Shaping a minibinder against a HicB family antitoxin

A lone tyrosine stands on a strand in this binding site, with loops and an acidic stretch of helix nearby. It belongs to a type II toxin-antitoxin system HicB family antitoxin from Cyclobacteriaceae, possibly one domain of the full protein. All structures and binding outcomes here were computed, not measured.

Target: MANLVVDVTWEDNFGAYSEDVSGCVATHKSLEGVKEAYTSALKLHLEGILEDEDEIPSVLQGDYDLVFRLNTQALLKTLDGKISRAAIARASGINERQLGHYITGRVVPRADNRKKVIEGIHQIAQDLLKVV

Starting binder: NERVIEELRELLEVVEKGQENFEANEDTRESLIELIKLYEEHNPEYLTEEELERFRELAEDAKSRRDYNIIGQSFESFTRVIKRALRRAERQ

Co-folded model of the target and the binder:
């Protein structure tokens, strides 16, 4: 079973696209909305490919799962108003100013800083799950 | 119906230029709005209601988005649907 990776970005709302399926996009104001919109857009995209008798992208030729991969900006936008930047900074070791650059899109983090952000968020989630 | 076909051809030219020109988003959006108006007036059979709803969603998103991954693939999506609609119209 193949994974169709759908990249999720942020510019005033969420955007979704895949490097493996050219010409299929969706946007929505919420993360769950963009996942649903992309799923619907992909169905229509496949129907169109079949009508046009075009080559089916290789990832779609067998069974596949959609995997939504948020970039750092989109991830932090999802958490905005839910988890403070100070909390993310403490958990990730990334200072608040740098997180602000990630949120505005001024700076795209390198892989190591992206990993620190994700690990910090996971640590916060684990701490929350310990509450009784 | 010929007015819808002419607007589809014009939209295709605008979208193809937009793939080469960063500021084509507004021209594309204006052309999509006109196409939607013509569809509502004439209800042509070369666009399905699902395809037209998809055009409305993309028109709402094409205002000033600058994300090249989204914009470039949006223009490719428009091109695919427009060419399909034109092929359907030519078969009539």

The 92-residue binder met the target through its third helix (around positions 50–61), a loop (65–67) and its fourth helix (69 onward). Each variant was built on and compared with the template, the best design up to that point.

1. L58V+E76A+R84Q was classed as strongly affinity-reducing in prediction. On the target, the shorter V58 no longer reached V25, A76 gave up the hydrogen bond to S22, and neutral Q84 lost the salt bridge to D52. Any of these could have contributed.

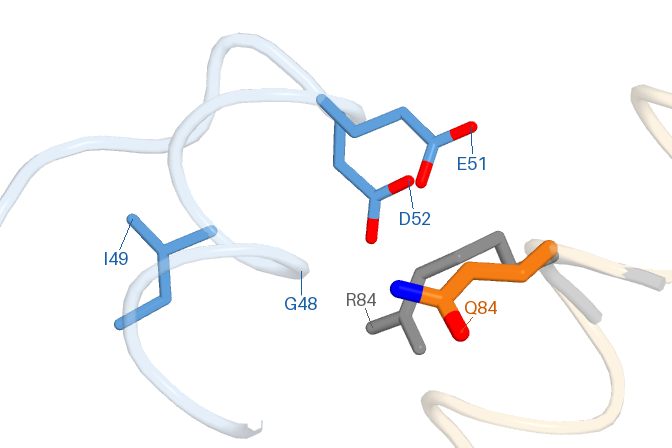
R84Q beside target G48, I49, E51 and D52, with the old side chain gray, the new one orange and the target's residues blue. In every panel, a dashed line is a polar contact in that particular model; the text counts only contacts that most of the models share.

2. For D61M+R84Q, the predicted consequence for complex formation was a loss. M61 traded a hydrogen bond with target T27 for packing along V25, A26 and T27. Q84 again only grazed the acidic helix, and the extra packing apparently did not make up for the missing polar contacts.

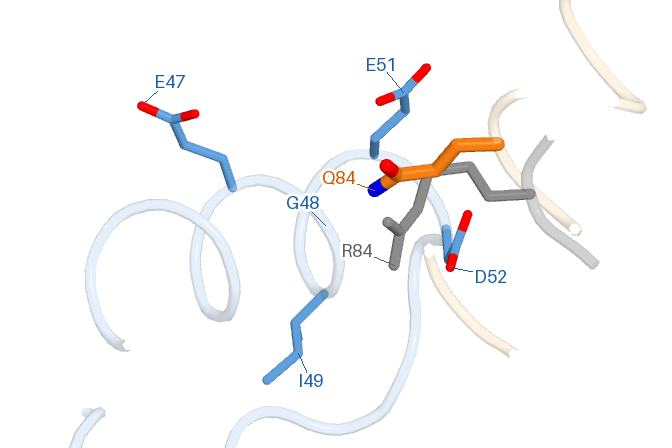
R84Q near target E47, G48, I49, E51 and D52.

3. Carrying I70V+S77K, the modelled complex appeared far less stable than the template. I70 had lain across target G15, A16 and Y17, whereas the smaller valine touched G15 and V25. K77 settled against target G23, and binder R54 and R65 lost hydrogen bonds to the target's backbone.

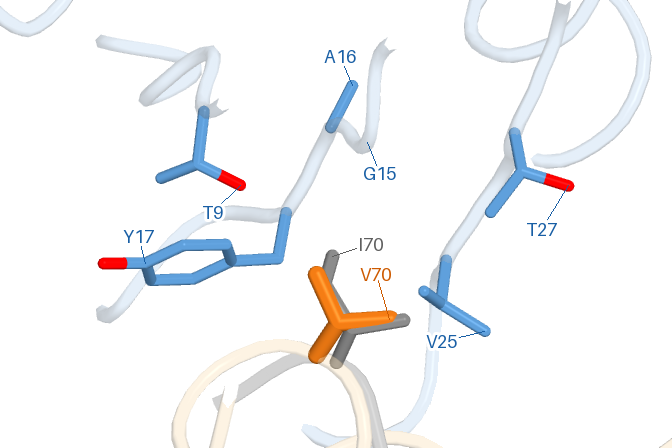
I70V among target T9, G15, A16, Y17, V25 and T27.

4. Taken as a pair, R65T+R84Y appeared to strongly disfavor predicted binding. R65 had hydrogen-bonded to target E11 and N13, and R84 had paired with target D52. The variant could not be placed reliably, so the cost of removing these positive charges remained an inference.

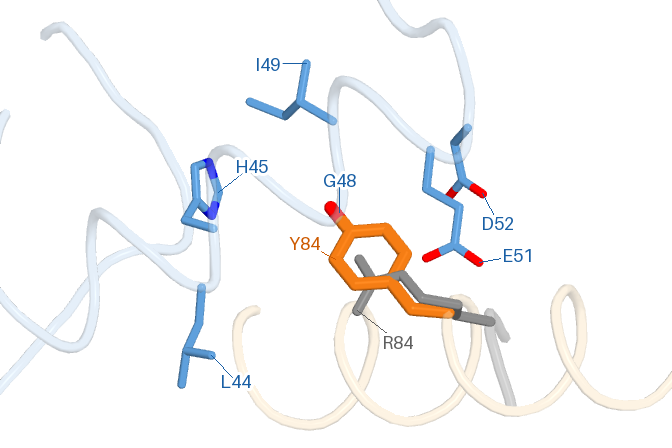
R84Y with target L44, H45, G48, I49, E51 and D52.

5. In this binder, R65E+N69I+R84K sharply reduced predicted binding. No dependable arrangement emerged. K84 kept its charge, but E65 may have brought an acid near target E11, and isoleucine could not reproduce N69's side-chain hydrogen bond to target Y17.

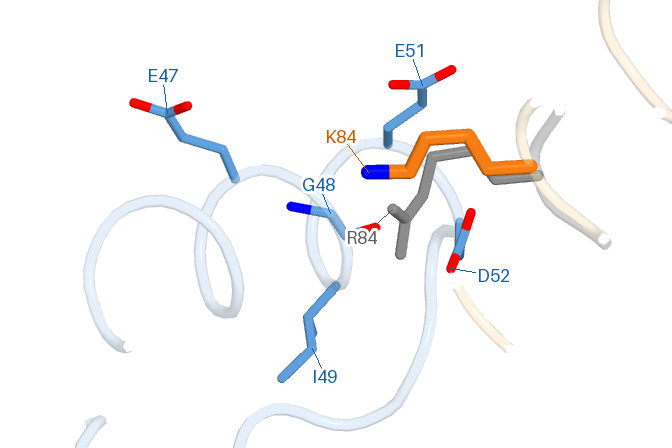
R84K, with the variant laid onto the earlier design's pose, near target E47, G48, I49, E51 and D52.

6. From what the model said, R65S+Q73K likely diminished binding greatly. Q73 had rested on target Y17 and V25 while hydrogen-bonding to the G23 backbone. A charged lysine might suit that partly hydrophobic spot poorly, though the complex was too uncertain to show it.

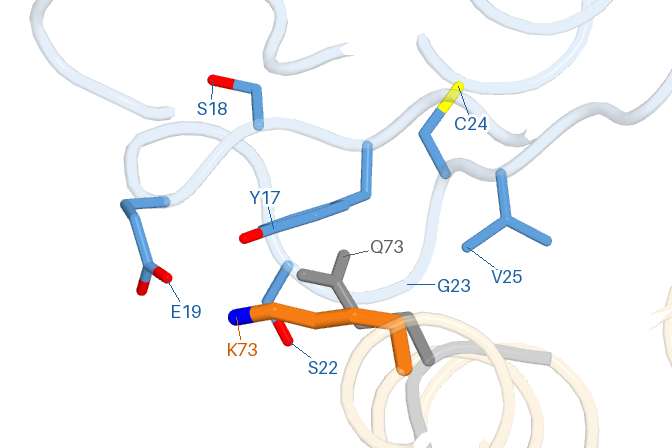
Q73K by target Y17, S18, E19, S22, G23, C24 and V25.

7. E50F+I70T+R91K was predicted to be strongly affinity-reducing. F50 removed a like-charge encounter with target E47 and packed on L44, while position 91 stayed clear of the target. T70 touched only target V25, so lost hydrophobic cover over G15, A16 and Y17 was a plausible cause, as with valine.

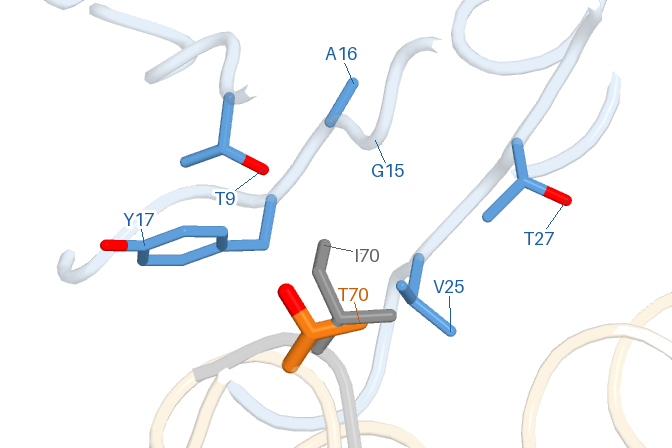
I70T among target T9, G15, A16, Y17, V25 and T27.

8. For N69M+Q73L+E76R, the computed consequence was a large loss in binding. The original side chains had hydrogen-bonded to target Y17, G23 and S22, respectively. Methionine and leucine cannot stand in as hydrogen-bond donors, but without a trustworthy placement the cause stayed open.

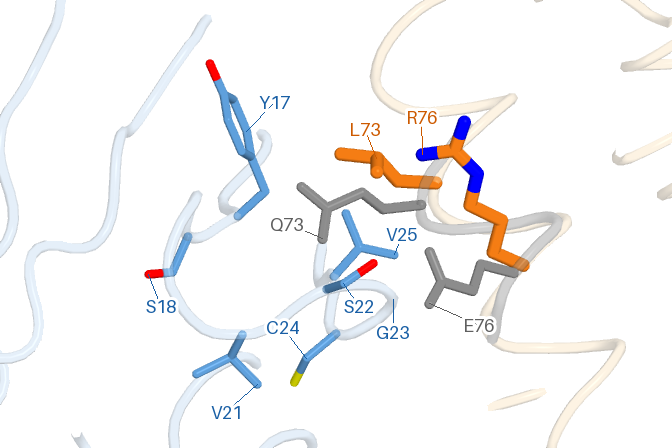
Q73L and E76R near target Y17, S18, V21, S22, G23, C24 and V25.

9. Carrying Q73R+R88M, the predicted complex looked much less stable than the template. R73 kept the packing on target Y17 and V25 but not the bond to G23. M88 gave up the salt bridge to target E51, and binder R80 replaced R84 as a partner for target D52.

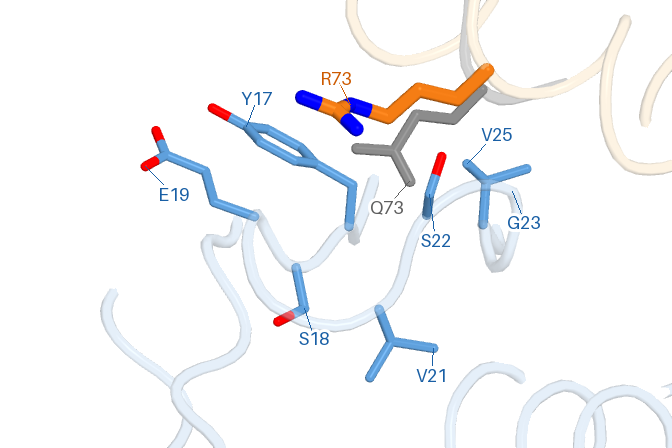
Q73R beside target Y17, S18, E19, V21, S22, G23 and V25.

10. Taken together, R54I+L58Y+D61V appeared to disfavor binding heavily in the model. The changes removed the side chains that hydrogen-bonded to the target's V25 backbone and T27, and put a bulky ring where leucine had met V25. How this variant would sit was unresolved.

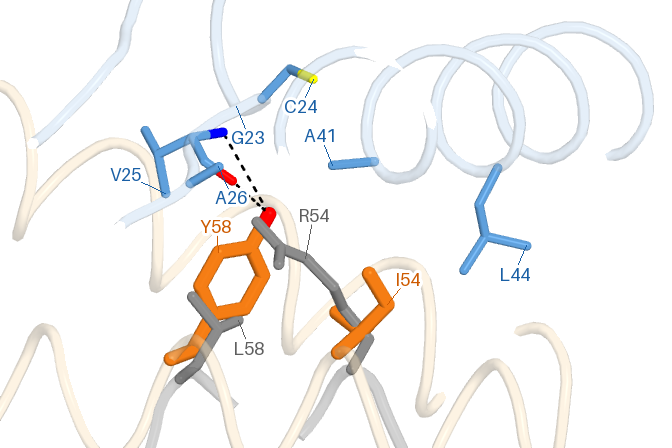
L58Y and R54I with target G23, C24, V25, A26, A41 and L44.

11. In this binder, Q73R+R88A reduced predicted binding. The bond to target G23 and the salt bridge to target E51 were again missing. This time R73 hydrogen-bonded to the target's S18 backbone, which may have made the loss milder than with methionine at 88.

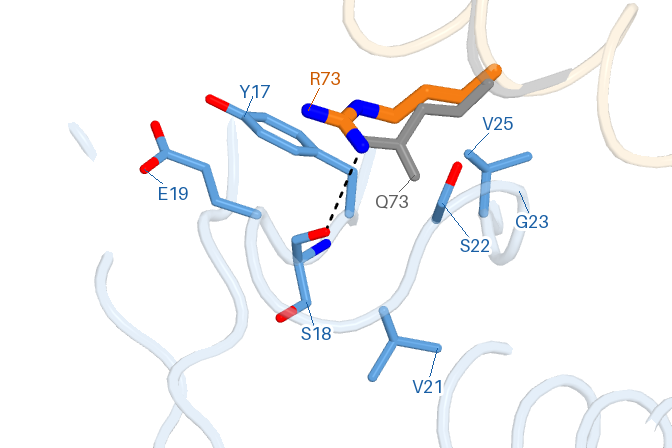
Q73R near target Y17, S18, E19, V21, S22, G23 and V25.

12. According to the model, R65Q+E76H likely diminished binding. Q65 left target E11 but hydrogen-bonded to the N13 backbone and touched T27. H76 kept contact with target G23 while losing the bond to S22, a possible cost that A76 had shared.

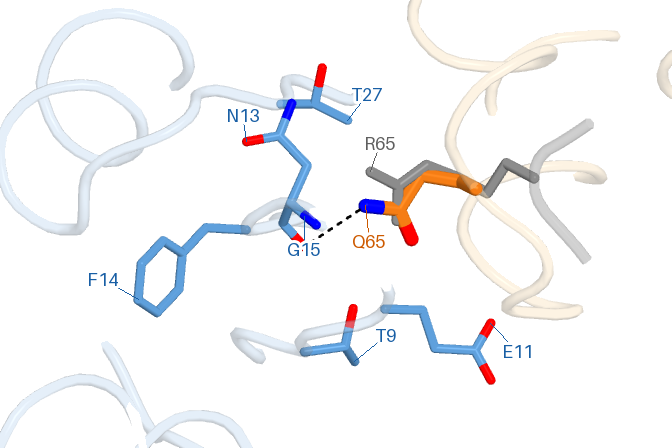
R65Q by target T9, E11, N13, F14, G15 and T27.

13. R54Y+R65S was classed as affinity-enhancing in prediction and became the template. Y54 kept the hydrogen bond to the target's V25 backbone and added packing on A41 and L44, as suits an aromatic ring with a polar tip. S65 made no lasting contact, but binder R66 formed a salt bridge with target E11. Tyrosine seemed the likelier source of the gain, though it was not tested alone.

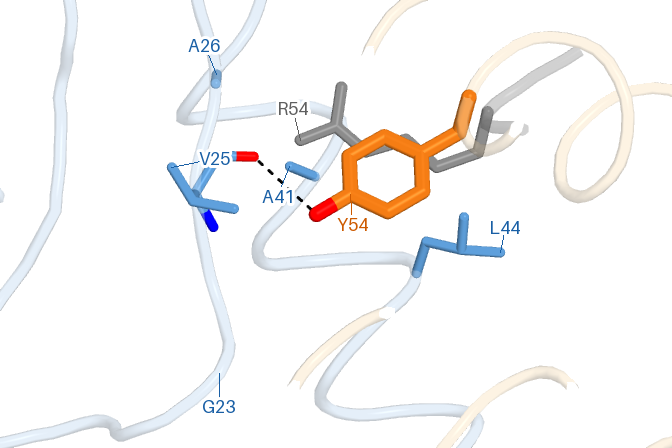
R54Y with target G23, V25, A26, A41 and L44.

14. For E57D+D67Q+R88E, the predicted consequence was a large loss in binding. Position 57 stayed off the target, while Q67 kept the bond to target T9 and added contacts including N13, G15 and T27. E88 turned the salt bridge with target E51 into a like-charge pairing, a likely penalty. Binder L58 also lost its packing on target V25, and N69 its bond to target Y17.

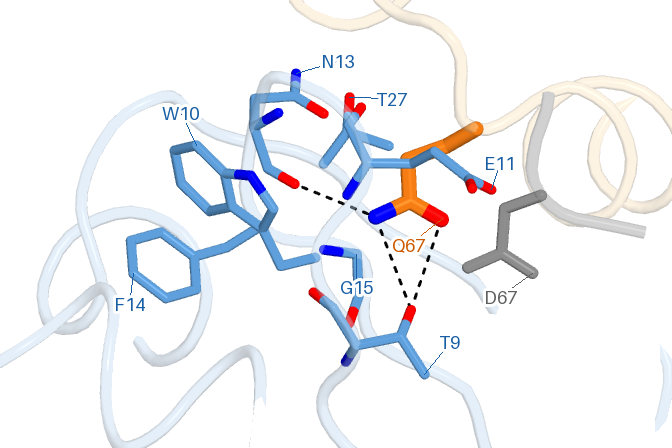
D67Q among target T9, W10, E11, N13, F14, G15 and T27.

15. Carrying E50D+L58Q+R80G, the modelled complex appeared less stable than the template. Q58 exchanged packing on target V25 for hydrogen bonds to T27, and D50 left target L44 while staying near E47. G80 lost both the packing on target H45 and the salt bridge to D54, and glycine may also have loosened the binder's helix.

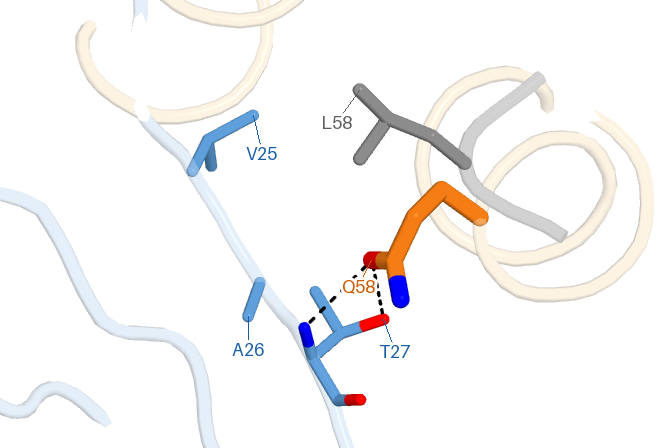
L58Q beside target V25, A26 and T27.

16. Taken as a set, E40D+E57K+Q73N appeared to favor predicted binding, and it was carried forward as the template. Position 40, on the second helix, never engaged the target. Unlike E57, K57 hydrogen-bonded to target T27 and its backbone. The shorter N73 left target Y17 but kept the G23 bond and V25 packing. The new lysine bonds offered a plausible explanation, although no change was isolated.

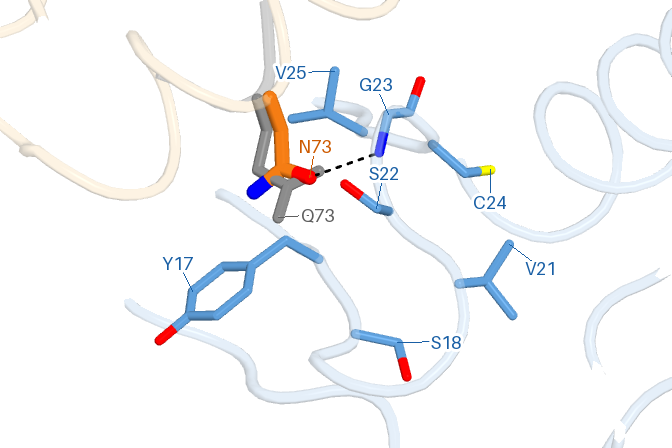
Q73N near target Y17, S18, V21, S22, G23, C24 and V25.

17. In this binder, E2P+D67N+S74L left predicted binding about the same, and the template stayed. Position 2, on the first helix, made no contact, and L74, like serine, only brushed target V25. N67 lost the hydrogen bond to target T9 but kept its backbone bond to E11, suggesting that the T9 bond was dispensable here.

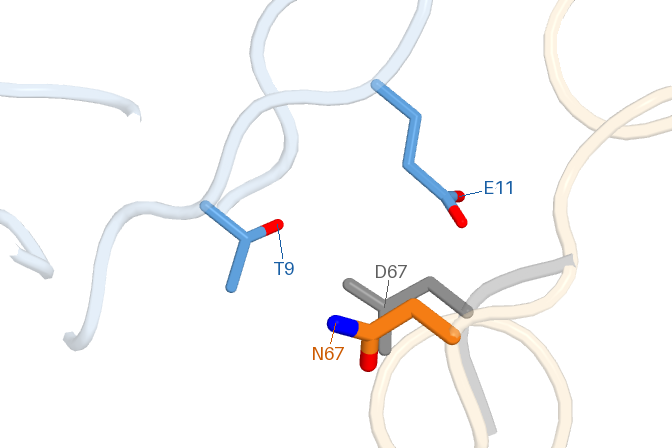
D67N with target T9 and E11.

The best design overall came from variant 16 and carried E40D+R54Y+E57K+R65S+Q73N. It was predicted to bind far better than the start, with a confidently modelled interface.

Final binder: NERVIEELRELLEVVEKGQENFEANEDTRESLIELIKLYDEHNPEYLTEEELEYFRKLAEDAKSSRDYNIIGNSFESFTRVIKRALRRAERQ

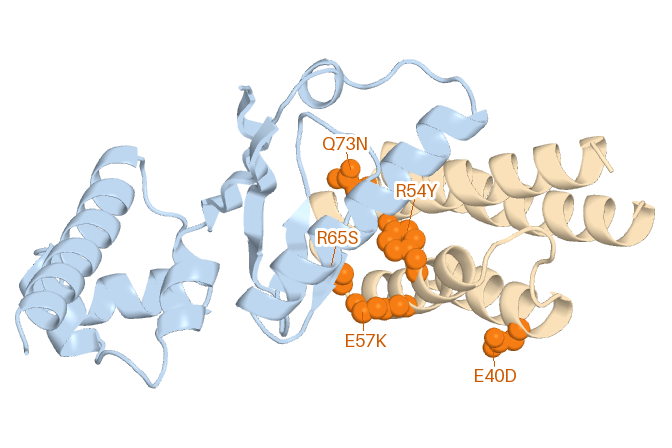
The whole final complex, with the target pale blue, the binder pale orange and side chains that differ from the start as orange spheres.

The predictions favored a binder that surrounds target V25 with hydrophobic packing and hydrogen bonds. On the third helix, that meant tyrosine at 54 to bond to the V25 backbone and cover A41 and L44, leucine at 58, and lysine at 57 with aspartate at 61 to bond to target T27. In the loop, a small serine sufficed at 65, alongside R66 and the binder backbone engaging target E11.

On the fourth helix, they favored isoleucine at 70 and polar side chains at 69, 73 and 76: asparagine for target Y17, a neutral amide for the G23 backbone and glutamate for S22. Arginines at 80, 84, 87 and 88 matched the target's acidic E51, D52 and D54.

The changes to avoid, by these predictions, were removing or reversing the positive charges at 80, 84 and 88, shrinking 58 or 70, and placing lysine, arginine or leucine at 73. Every variant combined several changes, so these preferences for single positions remain inferences.